# Side-chain replacements in a nanobody against a YecA family protein

The target was a YecA family protein, and the site was a surface of helices and loops where acidic side chains lay among hydrophobic ones.

Target sequence: MSFAEKLSRLQAFLDADDLHEEALDYVATHGYLTALSICPEQVPEREWIDALFAEPPHYRSDEERQEIETSLEQLKAHITRVLASDEDLELPCDLDLGDEPDDSDLRGWCIGFMEGVFLREEVWFEQAEEEVSELLLPIMVGSGLFDEQPEFDEIARDRHLVDDMVAQIPDLLTNLFLLCQAPEEKPALLKPRTH

Starting binder, a 123-residue nanobody: DVQLVESGGGLVQPGGSLRLSCAASGFSISGYAMGWFRQAPGKEREFIGAISQSGVLTFYAVSEWGRFTISRDNSKNTLYLQMNSLRPEDTAVYYCAAQKRFKAEFEEKNVYWGQGTLVTVSS

Predicted starting complex, target first:
């Protein structure tokens, strides 16, 4: 079975109506796996699979479970390989929120990404360099999750600004990967670390 | 038996302060986003704010910005709401809520709700 065929079957499974309401669909799963690929801390596979589904799916067989979980790991590995290359990661959605932002695939992708971030909040928001938080902002804006906050509310009211920010996401992912997966400097007796 | 129990409500004068607690039993809040809501007599339930699973991120309804502070202590399985500069329009039953996803909407069917604690702000 080709990788493309595996992804098609995975998408059909994730987008089925019989999963838990809080389970991530395919587009959101792609964003989620992207965040996990970037995260400096490796999240154990059992943990992120369980969080993806919210509650265990009702698999038809153990063979179906193994196929789906293997396809998830293979998609994550593919995303990691692309991010480690000179190529931009292609998102499985248009890079705009459209006329109905709450219904857009891009919003779903950004929400999925943020679910990956929330598994290791301290890593992303407290331990990472300040630049990481700046690069997260377009994804946070695209997600709509923070629109109740004053600064985010102001951004969300300027649709032109929002559109410009979300269009940058592929470049931001490459930069996030480089910042989060770059080798750390040695303890700096000779070169002070900057934030 | 999953349960959220609010406490700390009561009568307070305008300009006063009050701290609400929400104690969970039957589950660990560490895996849940938490929120505070209130319902004044004859009004719909109103969102106050939410806090992420570890407490790193908080957000508040614009109308409450600066007066209310949400915090959590996962080791005590407890959520808190600090309310300052209270006004008569803050009079309401206050509810805590828990859900798996950190998002703006707390949909009733995917949320554990507390039973509420009454706060009265009056001279």
């Amino acid at each position: 079975m080709s990788f493309a065929e595996k992804l098609s079957r995975l998408q059909a499974f994730l987008d089925a109506d019989d999963l838990h309401e809080e389970a991530l669909d395919y587009v959101a799963t792609h964003g989620y796996l992207t965040a996990l690929s970037i995260c400096p801390e490796q999240v154990p596979e059992r943990e992120w699979i369980d969080a993806l589904f919210a509650e265990p799916p009702h698999y038809r067989s153990d063979e179906e479970r193994q196929e789906i979980e293997t396809s998830l790991e293979q998609l994550k590995a593919h995303i990691t390989r692309v991010l480690a290359s000179d190529e931009d990661l292609e998102l499985p959605c248009d890079l705009d929120l459209g006329d109905e932002p709450d219904d857009s695939d891009l919003r779903g992708w950004c929400i999925g990404f943020m679910e990956g971030v929330f598994l290791r909040e301290e890593v992303w928001f407290e331990q990472a360099e300040e630049e990481v938080s700046e690069l997260l902002l377009p994804i946070m804006v695209g997600s709509g999750l923070f629109d109740e906050q004053p600064e985010f509310d102001e951004i969300a009211r300027d649709r032109h600004l929002v559109d410009d920010m979300v269009a940058q996401i592929p470049d931001l992912l490459t930069n996030l990967f480089l910042l989060c997966q770059a080798p750390e400097e040695k303890p700096a007796l000779l070169k002070p670390r900057t934030h | 038996d999953v349960q959220l129990v609010e406490s700390g409500g009561g009568l307070v004068q305008p300009g006063g302060s009050l701290r609400l607690s929400c104690a969970a039993s039957g589950f660990s809040i560490s895996g849940y986003a938490m929120g505070w809501f209130r319902q004044a007599p004859g009004k719909e339930r109103e969102f106050i704010g939410a806090i992420s699973q570890s407490g790193v991120l908080t957000f508040y309804a614009v109308s409450e910005w600066g007066r209310f502070t949400i915090s959590r202590d996962n080791s005590k399985n407890t959520l808190y709401l600090q309310m300052n500069s209270l006004r008569p329009e803050d009079t309401a039953v206050y509810y805590c809520a828990a859900q798996k996803r950190f998002k703006a909407e707390f949909e009733e069917k995917n949320v554990y709700w507390g039973q509420g604690t009454l706060v009265t702000v009056s001279s």

All structures and binding outcomes below were predicted by computer, and none was measured. Each mutant was built on and compared with the working design, the best one up to that point. Residues are numbered sequentially along each chain, without an antibody numbering scheme.

## R to E at position 101

Replacing R with E at position 101, in CDR3, was predicted to be deleterious. This reversed a charge, but neither the start nor the mutant could be placed reliably on the target, so contacts could not explain the result.

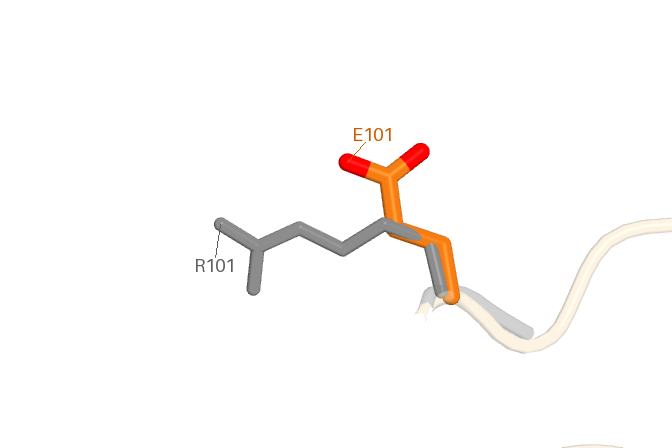
R to E at position 101, old side chain gray and new orange, with the old binder overlaid on the new pose and no target residue (blue in other close-ups) near enough to draw. Throughout, dashed lines are the polar contacts of just the one model drawn; the text counts only contacts that most of the models share.

## F to S at position 102

The mutant with F to S at position 102, in CDR3, was predicted to bind worse. An aromatic ring gave way to a small polar group, but the binding mode remained uncertain.

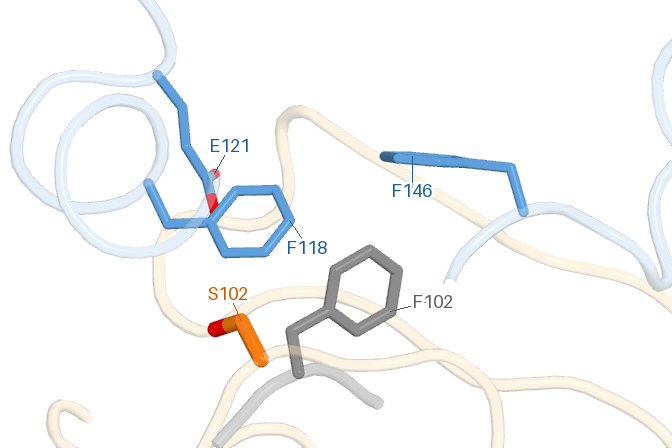
F to S at position 102, with target F118, E121 and F146.

## R to L at position 101 and K to F at position 103

Together, R to L at position 101 and K to F at position 103 were predicted to be damaging. Both exchanged a positive CDR3 side chain for a hydrophobic one, perhaps a poor match for an acidic site, though no dependable pose supported that reading.

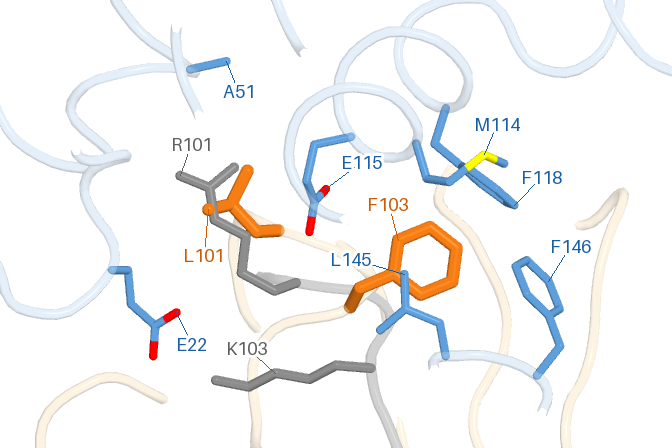
R to L at position 101 and K to F at position 103, with target residues including E22, E115 and F118.

## L to P at position 57

With L to P at position 57, in CDR2, the nanobody was predicted to bind more weakly. Proline restricts the backbone, but the placement was again too uncertain to reveal a cause. The start remained the working design.

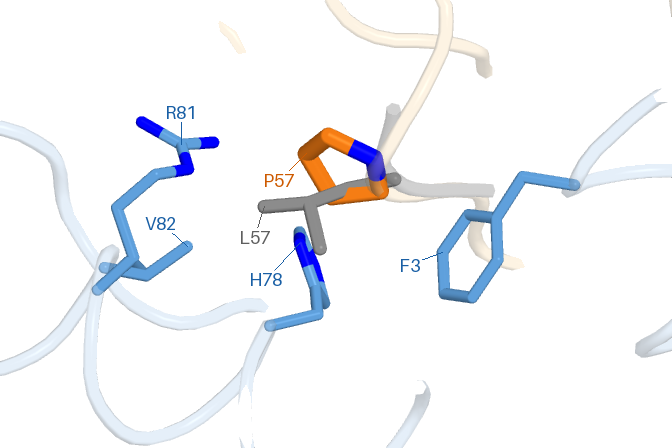
L to P at position 57, the old binder overlaid on the new pose, with target F3, H78, R81 and V82.

## S to A at position 54

The mutant carrying S to A at position 54, in CDR2, was predicted to bind far more tightly. A defined pose appeared, in which A54 rested against target E121 and hydrogen-bonded to it through the backbone. Removing the hydroxyl may have let the loop settle around that glutamate. This became the working design.

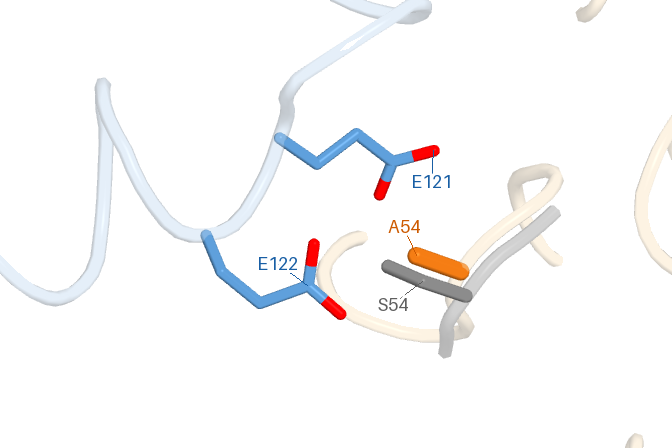
S to A at position 54, with target E121 and E122.

## F to S at position 102 and N to G at position 110

Combining F to S at position 102 with N to G at position 110 was predicted to be strongly deleterious. F102 had leaned on target F118, whereas serine only grazed target I111, E115 and L145. Further along CDR3, glycine lost the hydrogen bond and packing between N110 and target E21. The serine replacement had already fared poorly alone, so the missing ring probably contributed.

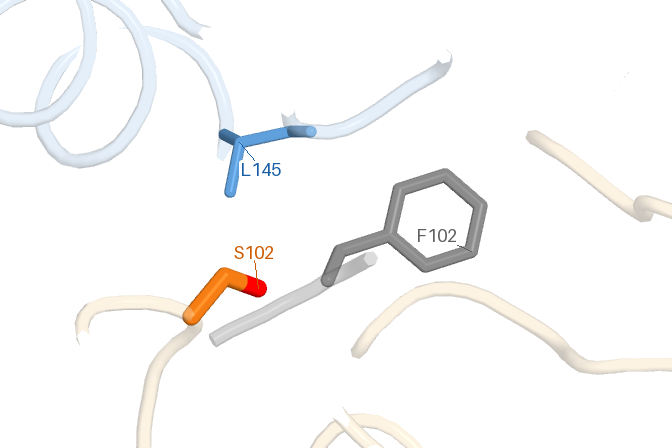
F to S at position 102, the old binder overlaid on the new pose, with target L145.

## K to R at position 100

K to R at position 100, in CDR3, was predicted to be neutral. Lysine had scarcely reached target A54, while arginine lay against it and formed a salt bridge with target E55. The added contacts brought no evident advantage, and lysine stayed.

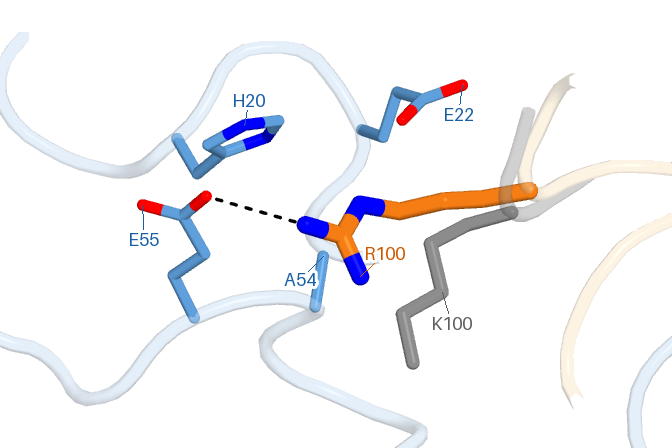
K to R at position 100, with target H20, E22, A54 and E55.

## A to G at position 104

A to G at position 104, in CDR3, was predicted to be tolerated, without gain. Alanine had brushed target E148, and glycine made similarly faint contact with target L145 and E148, suggesting that the methyl group mattered little. The working design was unchanged.

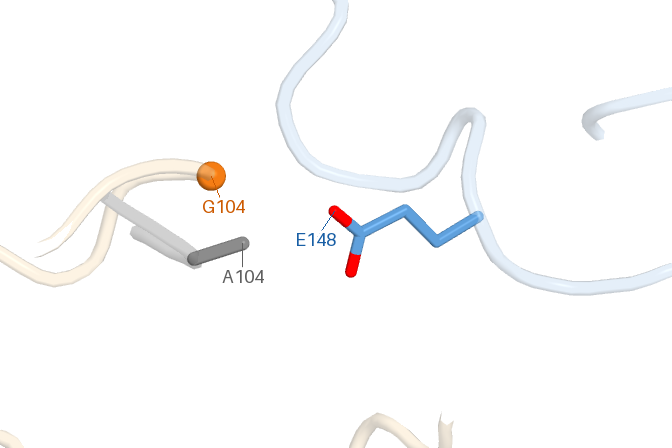
A to G at position 104, with target E148.

## S to E at position 52 and K to S at position 103

The mutant with S to E at position 52 and K to S at position 103 was predicted to bind far worse. S52 in CDR2 had hydrogen-bonded to target E121, and K103 in CDR3 had formed a salt bridge with target E22. No reliable pose survived. Either placing an acid beside an acid or removing the positive charge could have been responsible.

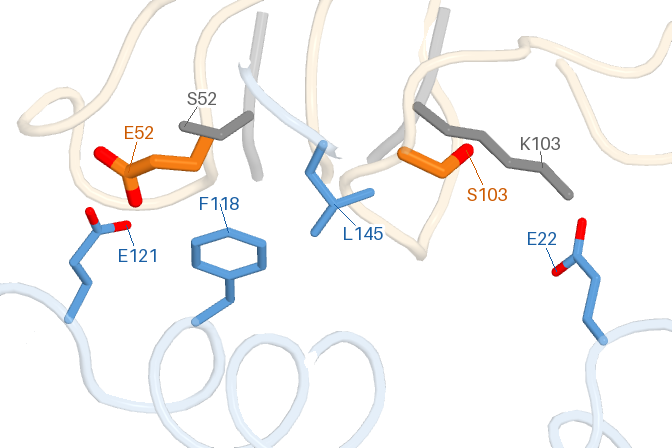
S to E at position 52 and K to S at position 103, with target E22, F118, E121 and L145.

## V to K at position 56 and K to E at position 109

Pairing V to K at position 56 with K to E at position 109 was predicted to be severely damaging. V56 in CDR2 had nestled against target E121, E122 and F125, with a backbone hydrogen bond to the first. K109 in CDR3 had made a salt bridge with target E21. The pose became uncertain, possibly through lost compact packing, charge repulsion or both.

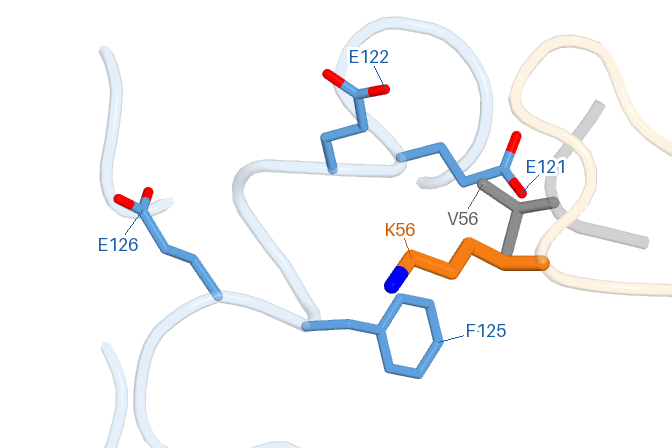
V to K at position 56, with target E121, E122, F125 and E126.

## Q to Y at position 53 and A to G at position 104

Q to Y at position 53, in CDR2, together with A to G at position 104, was predicted to be beneficial. Tyrosine kept glutamine's backbone hydrogen bond to target E121, added a hydrogen bond to target E115, and lay against target E115 and F118. G104 only skimmed target L145. Elsewhere, binder R101 gained contact with target L24, and binder K109 lost its salt bridge.

Since the glycine replacement had been neutral alone, the tyrosine, offering both a ring and a hydroxyl, was the likelier source of the gain. Both replacements entered the working design.

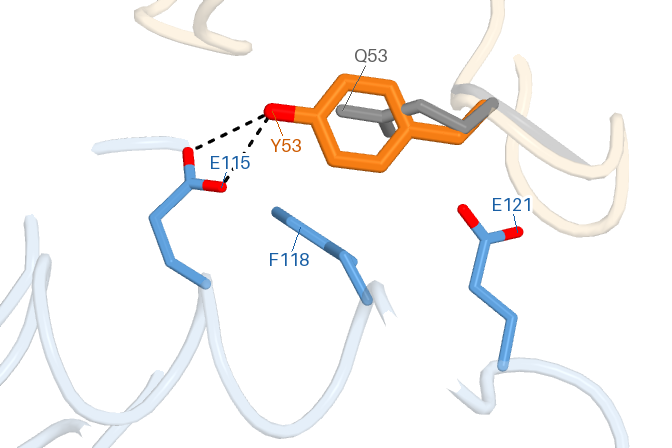
Q to Y at position 53, with target E115, F118 and E121.

## K to R at position 100 and F to G at position 106

With K to R at position 100 and F to G at position 106, both in CDR3, the nanobody was predicted to bind about equally well. Arginine rested on target E22, where lysine had rested on target A54, and neither residue at position 106 engaged the target consistently. Binder F59 gained packing with target L145, while binder Y53 lost its packing with target E115. The mutant was set aside.

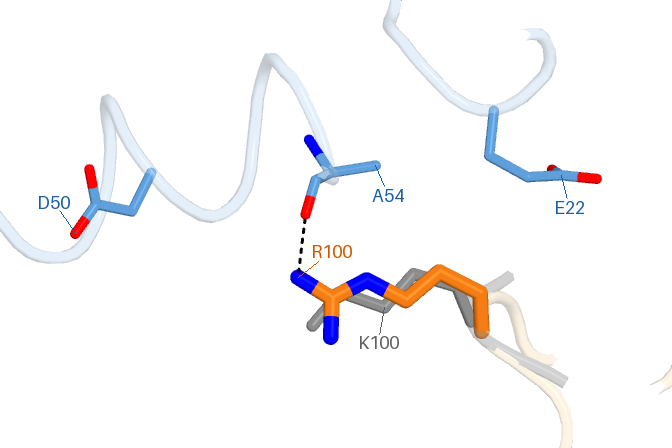
K to R at position 100, with target E22, D50 and A54.

## R to W at position 101 and N to Y at position 110

The mutant bearing R to W at position 101 and N to Y at position 110 was predicted to bind much more weakly. R101 had hydrogen-bonded to the backbone of target E22, A51 and L52, lain against target E22, L24 and E115, and formed a salt bridge with the last. N110 had hydrogen-bonded to target E21 and E22. The mutant had no trustworthy placement, plausibly because tryptophan cannot reproduce arginine's charged network, although this pair alone could not assign the cause.

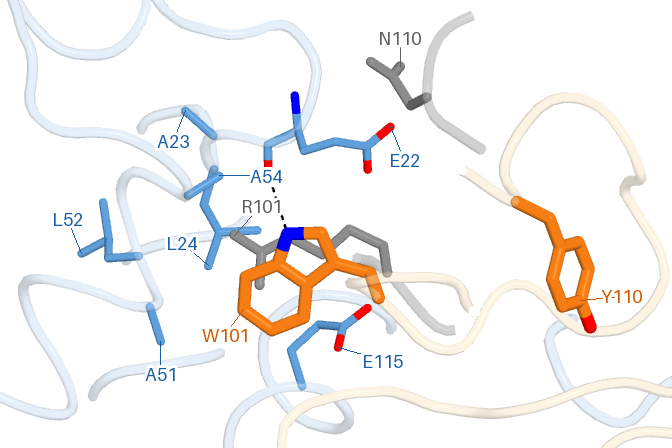
R to W at position 101 and N to Y at position 110, with target residues including E22, A51, L52 and E115.

## G to Y at position 55

G to Y at position 55, in CDR2, was predicted to be highly deleterious. Glycine had made only glancing contact with target E121, yet with tyrosine the binding mode was no longer defined. The loop may have needed glycine's small size or backbone freedom.

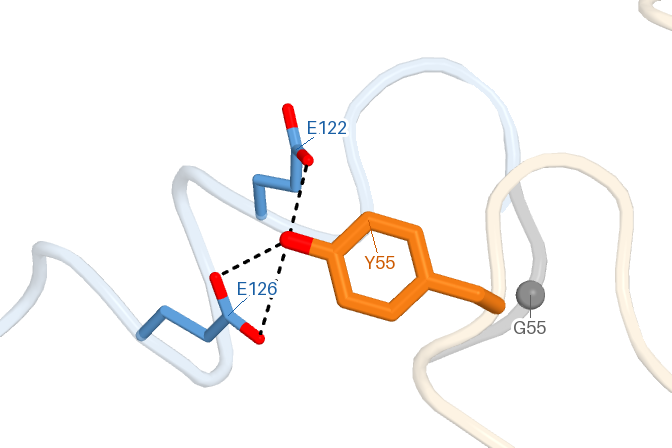
G to Y at position 55, with target E122 and E126.

## F to G at position 106 and N to Y at position 110

The mutant combining F to G at position 106 and N to Y at position 110 was predicted to bind better. Local contacts did not explain this: G106 just reached target E148, and Y110 gave up asparagine's hydrogen bonds without finding a lasting partner.

The benefit may have been indirect. Binder V62 and K100 gained packing with target P150 and E22, respectively, and binder E105 gained a backbone hydrogen bond to target E148. Meanwhile, binder Y53 and L57 lost packing with target E115 and F146. Neither replacement was tested alone, and both were carried forward. Tyrosine's acceptance here also pointed to the loss of R101 as the trouble in the tryptophan mutant.

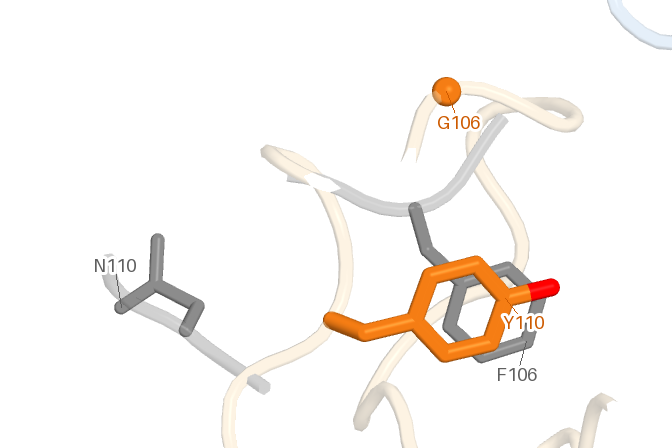
N to Y at position 110 and F to G at position 106, the old binder overlaid on the new pose, with no target residue near enough to draw.

## S to G at position 52 and V to P at position 56

S to G at position 52 with V to P at position 56 was predicted to be very damaging. Glycine lost serine's hydrogen bond to target E121. Proline, which has no backbone NH, lost valine's bond to the same glutamate, along with contact to target F125 and E126. Binder A54 also let go of target E121, and new contacts from binder L57 to target F118 and E121 apparently could not compensate.

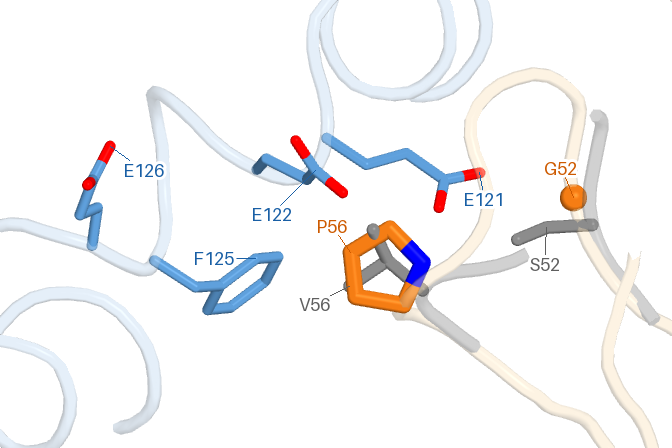
V to P at position 56 and S to G at position 52, with target E121, E122, F125 and E126.

## The final design and what the target favored

The best design combined Q to Y at position 53, S to A at position 54, A to G at position 104, F to G at position 106 and N to Y at position 110. It was predicted to bind far more tightly than the start, with a confidently modelled interface.

Final sequence: DVQLVESGGGLVQPGGSLRLSCAASGFSISGYAMGWFRQAPGKEREFIGAISYAGVLTFYAVSEWGRFTISRDNSKNTLYLQMNSLRPEDTAVYYCAAQKRFKGEGEEKYVYWGQGTLVTVSS

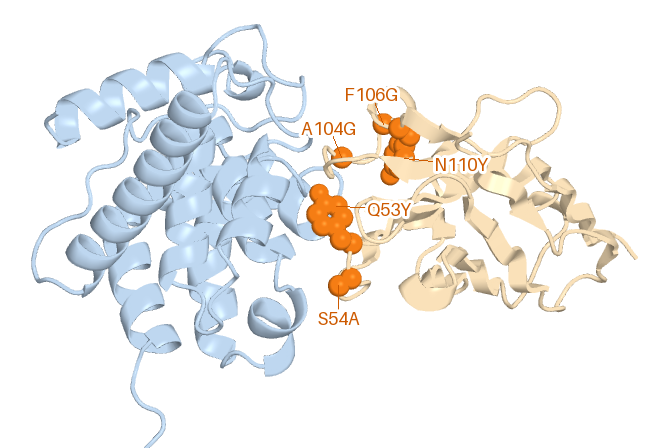
The whole final complex, target pale blue and binder pale orange, with side chains that differ from the start as orange spheres.

The predictions favored a CDR2 that held target E121 through the hydroxyl of S52 and the backbones of Y53, A54 and V56. That arrangement went with small residues at positions 54 and 55, a tyrosine at 53 reaching target E115 and F118, and hydrophobic side chains at 56 and 57 against target F125. Binder F59, Y60 and V62 extended the interface along target F146, Q149 and P150.

In CDR3, they favored arginine at 101 for target E115 and nearby backbone, an aromatic ring at 102 against target L145 and F146, and a positive charge at 103 opposite target E22. Positions 100 and 104 accepted conservative replacements. Although several were tested only in pairs, the changes the predictions disfavored were new acids facing this acidic site, bulk at 55, proline at 56 or 57, and loss of binder R101 or F102.